Q: The target is a glyoxalase/bleomycin resistance protein/dihydroxybiphenyl dioxygenase from Desulfoluna.

Target sequence: MQIAFVTVGTDDMDASVNFYTEALDFQLSSRLTPSPGVELAFLTDPSGVKVELIKRATDPPVTNAACSVSLTFHVDDIEATHARLLEKGAPGLENPKTLPGGLRLLLAKDPNGVVLGFIEETG

Starting minibinder: GAAERLRELKALKHALSRWFLQAEQIKANDDASPINKAAAARLVLASMERAGAFELVEKYKNDDSKLGREVQEINRVLMQMLQGFIDAGEAASQ

The two are predicted to dock like this:
Amino acid sequence: MQIAFVTVGTDDMDASVNFYTEALDFQLSSRLTPSPGVELAFLTDPSGVKVELIKRATDPPVTNAACSVSLTFHVDDIEATHARLLEKGAPGLENPKTLPGGLRLLLAKDPNGVVLGFIEETG
Amino acid sequence: GAAERLRELKALKHALSRWFLQAEQIKANDDASPINKAAAARLVLASMERAGAFELVEKYKNDDSKLGREVQEINRVLMQMLQGFIDAGEAASQ
């Protein structure tokens, strides 16, 4: 079995679609309104990982207060990733850093408060 | 033997590095209150305990290899971060 997609709630569908496509290099597969007050967008990253963005007019504001979810990406070039995220205005963007033990880490957020991690492993 | 030691230290380094990543993600989460961050930090500590990480860190605390020293440094900084979240959460709840 495999994950079909991960669902991320959003308060601003246009901002989220733009961020995932422009900053994270996802491809928008489809965008639809299956019923009044419900918007969906389906996106796929270059590795084939799928994200569904969902906005419901009746949902409370989206938050990550419980620290329950993060998305972490492997990247080939953490400095190039940082430059792209900086150019695209990624929320909460930090400088790349080397953790004890040598792991390279870059942190940012999506427009919905999801913490994004970008890791470059050497060796 | 030496093979077992190397396997345990590599596994421990990998696990500690993943818990460190979680601590960094907790730190970066601006939606989370100090109380939320403390609760998340306690879950990381619980995961470390269930995996036997504290016992392995103690077992190899005097290992002077590069890998042994890396494990001790990752653990030291990780514990400082997790305790910092817990202390901030306790202060906020008083």
């Amino acid at each position: 079995m495999q994950i079909a997609f991960v669902t991320v709630g959003t308060d601003d569908m246009d901002a989220s679609v733009n961020f995932y496509t422009e900053a994270l290099d996802f491809q928008l597969s489809s965008r639809l309104t299956p019923s009044p007050g419900v918007e969906l967008a389906f996106l796929t990253d270059p590795s084939g990982v799928k994200v569904e963005l969902i906005k419901r007019a009746t949902d409370p504001p989206v938050t990550n207060a419980a620290c329950s979810v993060s998305l972490t990406f492997h990247v080939d070039d953490i400095e190039a990733t940082h430059a792209r995220l900086l150019e695209k205005g990624a929320p909460g963007l930090e400088n790349p850093k080397t953790l004890p033990g040598g792991l390279r880490l870059l942190l940012a957020k999506d427009p919905n408060g999801v913490v994004l991690g970008f890791i470059e492993e050497t060796g | 033997g030496a093979a077992e030691r190397l396997r345990e230290l590599k596994a421990l380094k990998h696990a500690l590095s993943r818990w460190f990543l979680q601590a960094e993600q907790i730190k970066a989460n601006d939606d989370a209150s100090p109380i939320n961050k403390a609760a998340a930090a306690r879950l990381v500590l619980a995961s470390m305990e269930r995996a036997g990480a504290f016992e392995l860190v103690e077992k190899y605390k005097n290992d002077d290899s590069k890998l042994g020293r890396e494990v001790q440094e990752i653990n030291r900084v990780l514990m400082q971060m997790l305790q910092g979240f817990i202390d901030a959460g306790e202060a906020a709840s008083q």

A: All structures and outcomes here are computed predictions, with nothing measured in a lab.

Q: What does L21M, in the binder's first helix, do?

A: The mutant scores far below the starting design, which remains the template. Binder Leu21 rests against target Leu105, whereas with methionine the binder cannot be placed reliably, leaving no new contacts to read. Both side chains are hydrophobic, so methionine's longer, more flexible shape may be the difficulty.

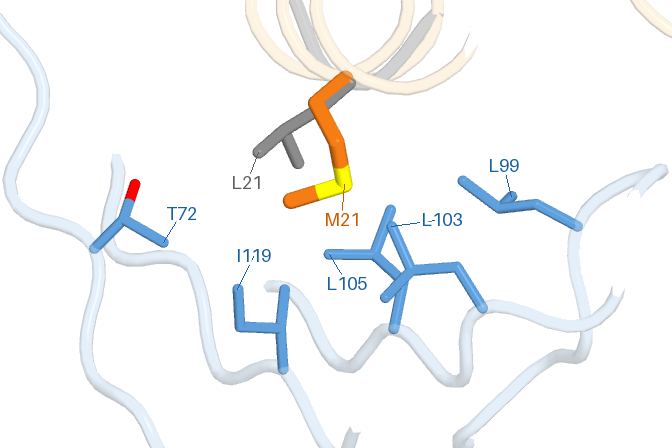
L21M overlaid on the template's pose, with the old side chain gray, the new one orange, and target Thr72, Leu99, Leu103, Leu105 and Ile119 blue. The close-ups each come from a single predicted structure, whose polar contacts are dashed; the text follows the consensus of the predictions, so the two can differ.

Q: And F20L, one position earlier?

A: It scores above the template and takes its place. Binder Phe20 lies against target Leu99 and Pro100, and leucine keeps both partners. The contacts alone don't explain the gain, though a smaller aliphatic side chain may fit this nonpolar patch more comfortably than a rigid ring.

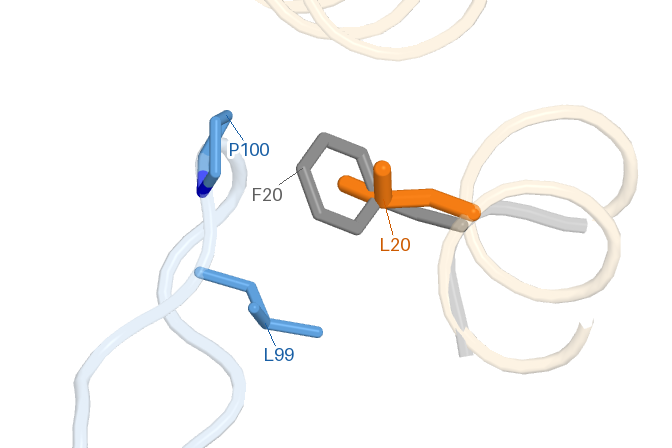
F20L beside target Leu99 and Pro100.

Q: How does E24Y fare, a turn further along that helix?

A: About level with the template, so it is not kept. Binder Glu24 forms a salt bridge with target Lys97 and touches Leu99 and Leu105. Tyrosine lies against all three but gives up the charge pairing. Elsewhere, binder Glu73 reaches target Pro100, and binder Lys27 no longer sits close to the like charge of Lys97. These gains may offset the loss.

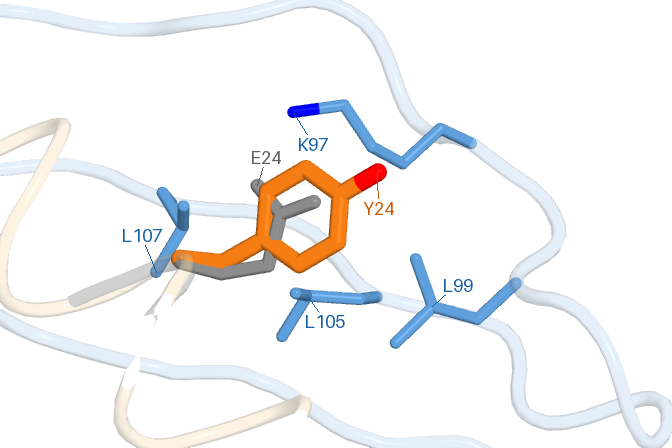
E24Y with target Lys97, Leu99, Leu105 and Leu107.

Q: What about D30E, in the loop after the first helix?

A: There is little change, and the template keeps Asp30. Either acid contacts target Lys109 and makes a salt bridge with it, so the pairing seems to tolerate an extra methylene group. The mutant loses the hydrogen bond from the backbone of binder Ala28 to that lysine, at no evident overall cost.

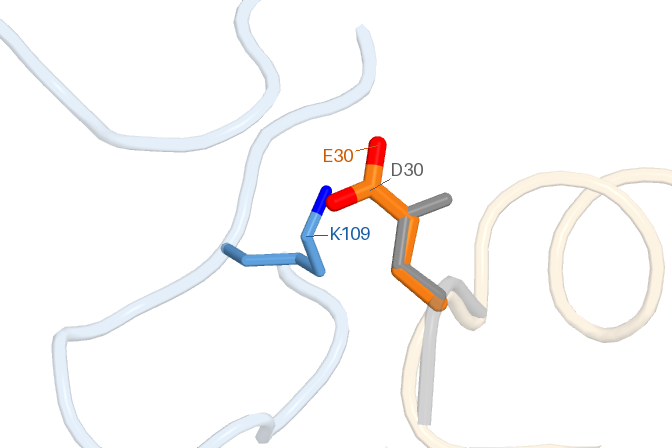
D30E next to target Lys109.

Q: What happens with D31F, next in the loop?

A: That mutant falls far below the template. Binder Asp31 sits against target Asn64 and hydrogen-bonds to its backbone, while phenylalanine yields no dependable model of the complex. Its nonpolar ring cannot supply that hydrogen bond, which plausibly contributes to the drop.

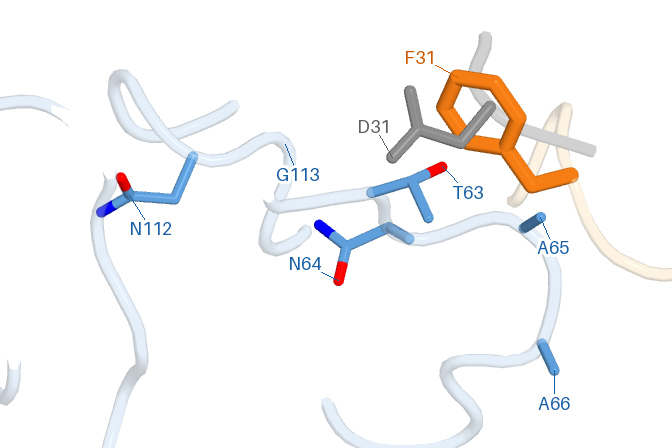
D31F with target Thr63, Asn64, Ala65, Ala66, Asn112 and Gly113.

Q: Back in the first helix, how does L21Q compare?

A: It scores far below the template. Where binder Leu21 meets target Leu105, glutamine leaves the whole arrangement uncertain. A polar amide is a poor partner for leucine, but nonpolar methionine also does badly here, so the longer, flexible chain they share is a reasonable suspect.

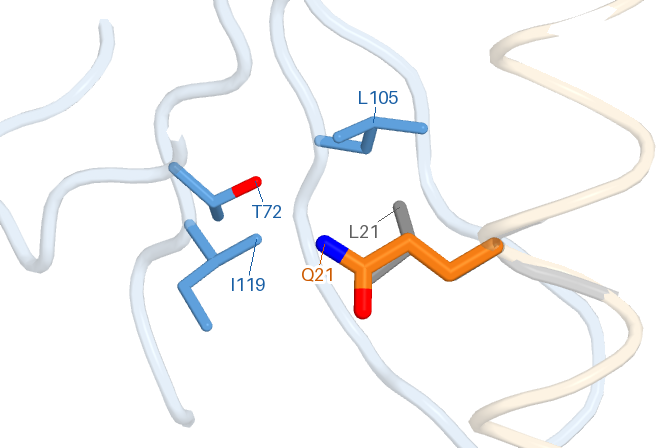
L21Q overlaid on the template's pose, near target Thr72, Leu105 and Ile119.

Q: And proline in the loop, D31P?

A: This also lands far below the template, with no trustworthy placement of the binder. Proline cannot replace the hydrogen bond from binder Asp31 to the backbone of target Asn64. Its ring also restricts the shapes a loop can adopt, which could add to the penalty.

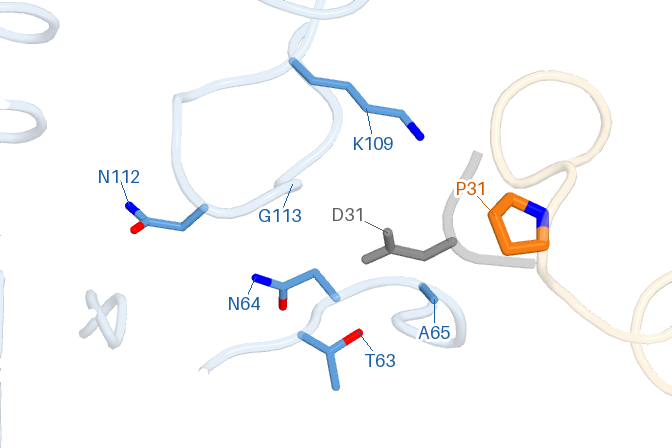
D31P with target Thr63, Asn64, Ala65, Lys109, Asn112 and Gly113.

Q: What does L43R do in the second helix?

A: It scores above the template and is carried forward alongside F20L. Binder Leu43 has no consistent contact with the target, but arginine makes a hydrogen bond to the backbone of target Ala66. A long side chain tipped with hydrogen-bond donors suits an exposed loop carbonyl, and this added link probably accounts for the improvement.

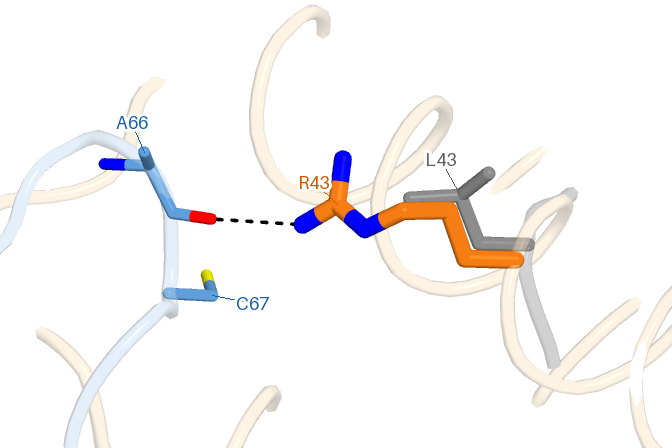
L43R beside target Ala66 and Cys67.

Q: How does the loop mutation D31S do on that template?

A: The mutant scores below it. Serine only grazes target Thr63, Asn64 and Ala65, without the hydrogen bond that binder Asp31 makes to the Asn64 backbone. Neighboring binder Asp30 also loses its close packing against target Lys109. Although serine is polar, it may be too short to hold this loop against the target.

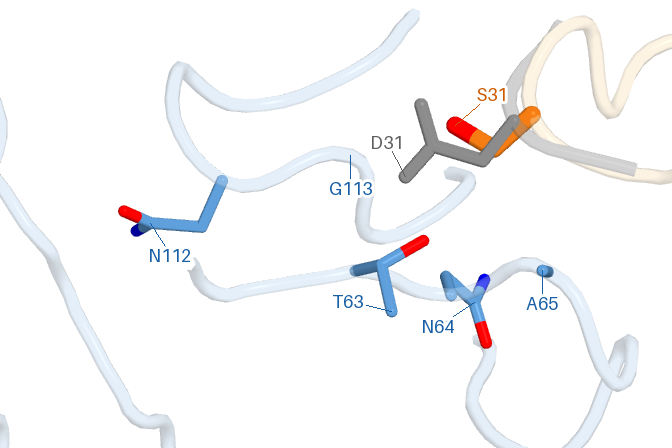
D31S with target Thr63, Asn64, Ala65, Asn112 and Gly113.

Q: What about R18L, in the first helix?

A: Mutant and template score much the same, so arginine stays. Binder Arg18 just brushes target Ile119 in this template, and leucine finds no lasting partner. Exchanging a charge for a hydrophobic group apparently gains nothing when that group does not settle against the target.

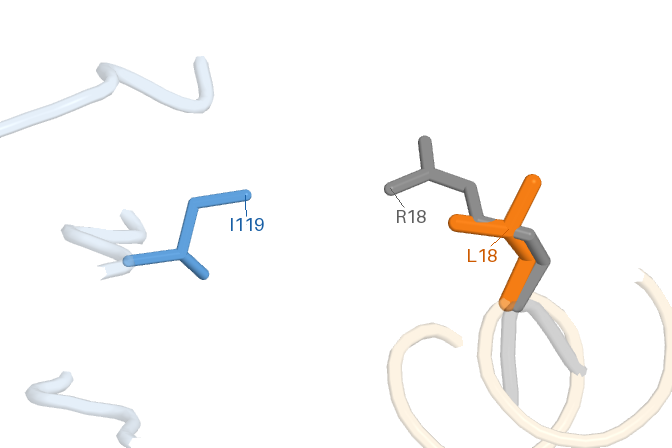
R18L near target Ile119.

Q: And I26V, toward the end of that helix?

A: It comes out roughly even and is not adopted. Binder Ile26 makes only glancing contact with target Cys67, whereas valine sits more closely against it. Both are branched and hydrophobic, and the small adjustment in packing seems to matter little.

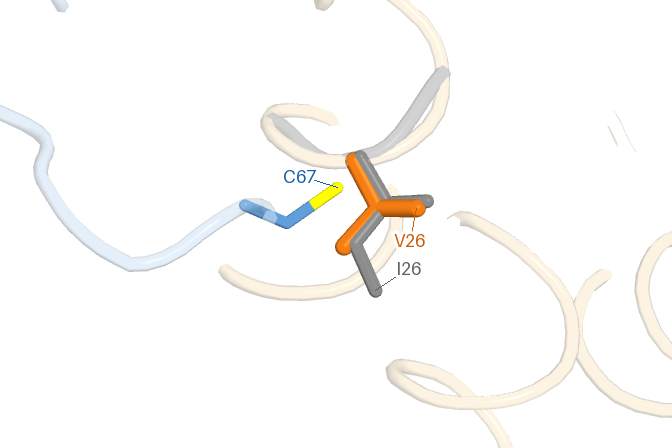
I26V beside target Cys67.

Q: Returning to position 20, what does L20Q give?

A: A score below the template's. Glutamine touches target Leu99 and Pro100 just as binder Leu20 does, so the difference probably lies in chemistry. Those nonpolar side chains offer an amide no hydrogen bonds in exchange for the water it sheds. The template keeps leucine.

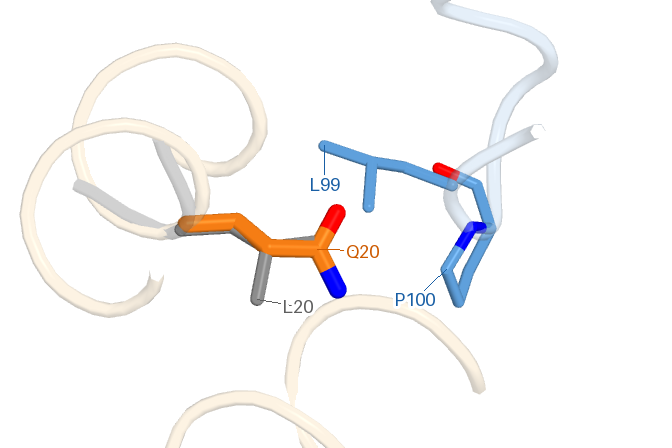
L20Q with target Leu99 and Pro100.

Q: How does A32I, in the binder's loop, turn out?

A: Far below the template. Binder Ala32 tucks its methyl group against target Ala65, and with isoleucine the prediction settles on no reliable complex. There may be too little room between the two loops for a larger, branched side chain, although no dependable structure confirms a clash.

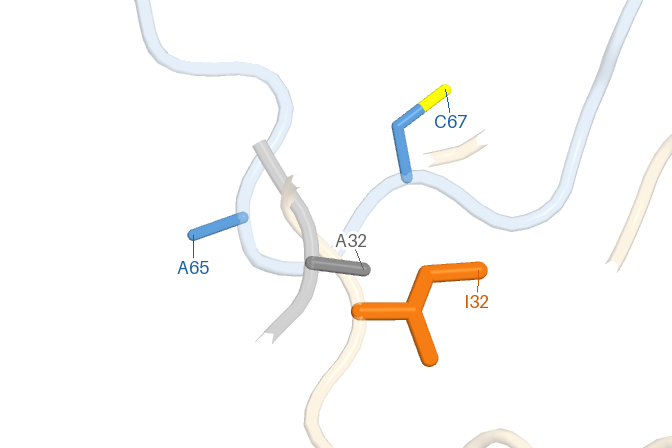
A32I near target Ala65 and Cys67.

Q: What about valine in the first helix, L21V?

A: This mutant scores above the template and replaces it, keeping F20L and L43R. Binder Leu21 presses on target Leu105, while valine only skims Leu99, Leu103, Leu105 and Ile119, so firmer contact does not explain the gain. Given the methionine and glutamine results, a compact hydrophobic residue may let the helix sit more easily over these target strands.

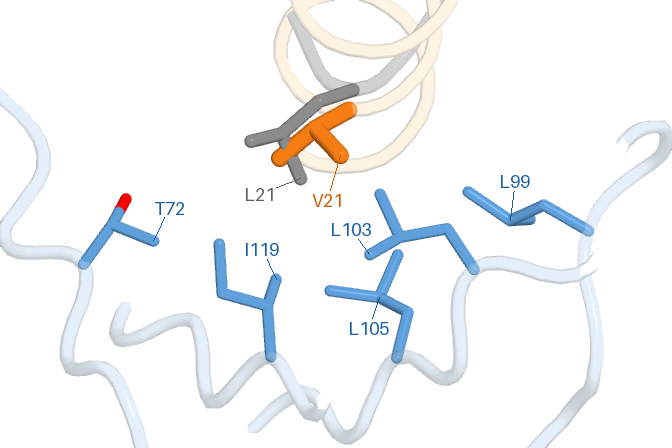
L21V with target Thr72, Leu99, Leu103, Leu105 and Ile119.

Q: What is the effect of A40E, in the second helix?

A: It drops far below the new template. Binder Ala40 fits against target Cys67, but glutamate makes only faint contact with Cys67 and Ser68. Binder Arg43 also loses its hydrogen bond to the backbone of target Ala66, and a new one from binder Asn36 to the backbone of target Ala65 does not make up for it. The larger, charged side chain probably disturbs how this helix meets the target loop.

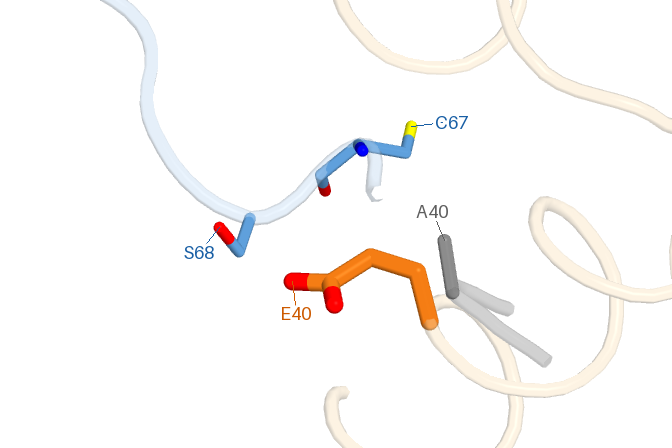
A40E beside target Cys67 and Ser68.

Q: And D31E, back in the binder's loop?

A: It scores on a par with the template, which retains Asp31. Glutamate preserves the hydrogen bond to the backbone of target Asn64, while its packing shifts from Asn64 to Ala65. That supports the idea that the bond matters more here than the exact length of the acid.

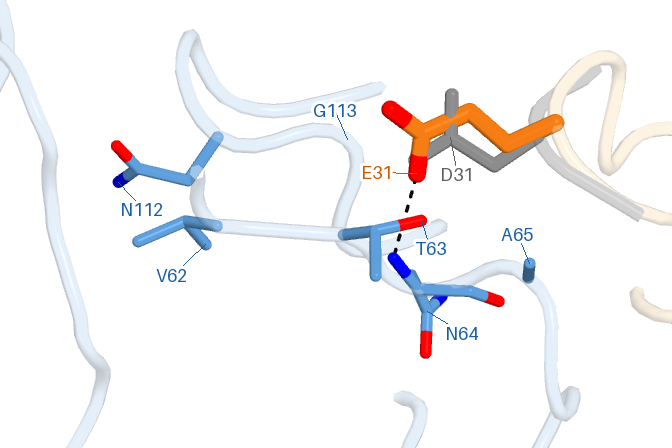
D31E with target Val62, Thr63, Asn64, Ala65, Asn112 and Gly113.

Q: How does D31Y compare at the same position?

A: Tyrosine scores below the template. It leans on target Thr63 and Gly113, and binder Asn36 gains a hydrogen bond to the backbone of target Ala65, but the bond from binder Asp31 to target Asn64 is gone. The ring's new contacts seem an incomplete substitute for that polar link.

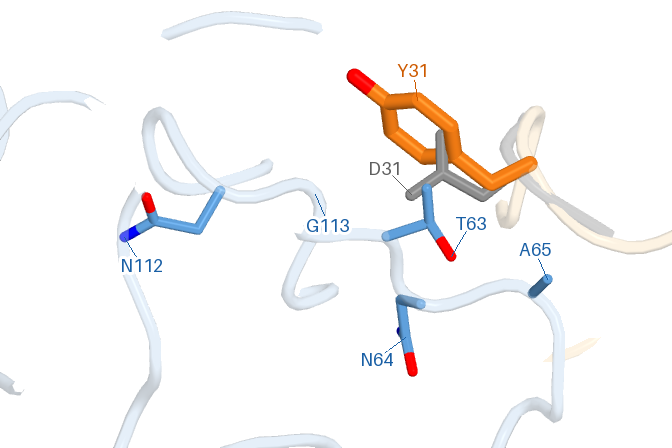
D31Y with target Thr63, Asn64, Ala65, Asn112 and Gly113.

Q: What does I74V do in the fourth helix?

A: The result is essentially unchanged, and isoleucine stays. Binder Ile74 covers target Pro100 and Gly101, while the shorter valine reaches only Pro100. This position's contact with the glycine therefore looks dispensable.

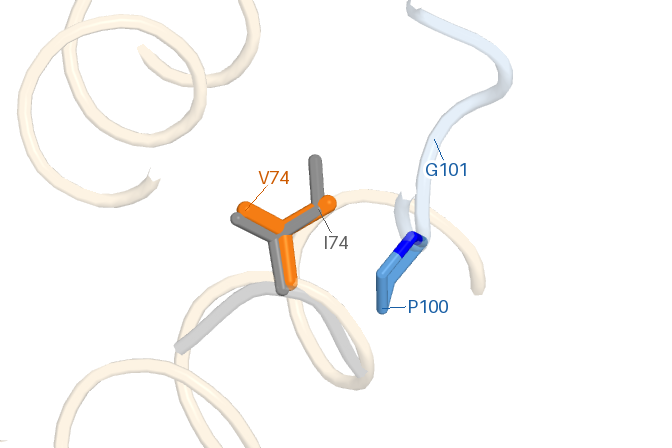
I74V beside target Pro100 and Gly101.

Q: Which design comes out best overall?

A: The one carrying F20L/L21V/L43R. It scores far above the starting design, and its interface is predicted with confidence.

Final sequence: GAAERLRELKALKHALSRWLVQAEQIKANDDASPINKAAAARRVLASMERAGAFELVEKYKNDDSKLGREVQEINRVLMQMLQGFIDAGEAASQ

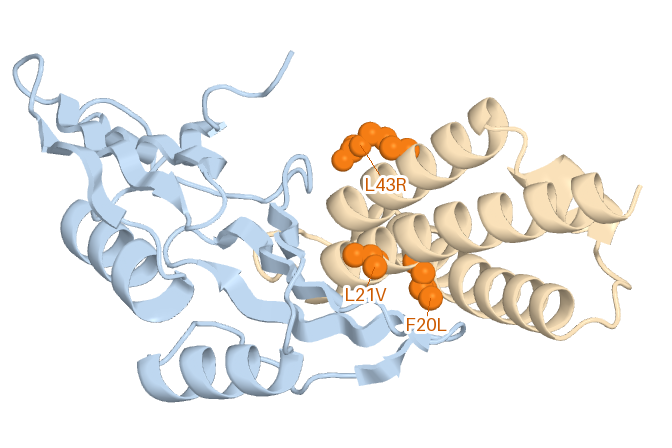
The whole final complex, with the target pale blue, the binder pale orange and the side chains of F20L/L21V/L43R as orange spheres.

Q: So what does this target want from a binder?

A: The predictions favor modestly sized hydrophobic residues on the first helix: leucine at binder position 20 against target Leu99 and Pro100, and valine at 21 near target Leu105. From the fourth helix, binder Glu73, Ile74 and Val77 also gather around Pro100, with valine tolerated at 74.

Along the target loop from Asn64 to Cys67, they favor hydrogen bonds to the backbone, from aspartate or glutamate at binder position 31 and arginine at 43, with small alanines at 32 and 40.

The modelled interface also pairs binder Glu24 with target Lys97, binder Asp30 with target Lys109, and binder Arg18 with target Glu121, although E24Y, D30E and R18L each score about level with earlier templates. Binder Lys13, Gln25 and Asn29 hydrogen-bond to target Gly101, Thr72 and Asn64 respectively, but no mutant tests their importance.

The predictions disfavor glutamine at binder position 20, long flexible side chains at 21, and replacements at 31 that give up the bond to target Asn64. They also argue against added bulk where the alanines meet the target loop, as with isoleucine at 32 or glutamate at 40.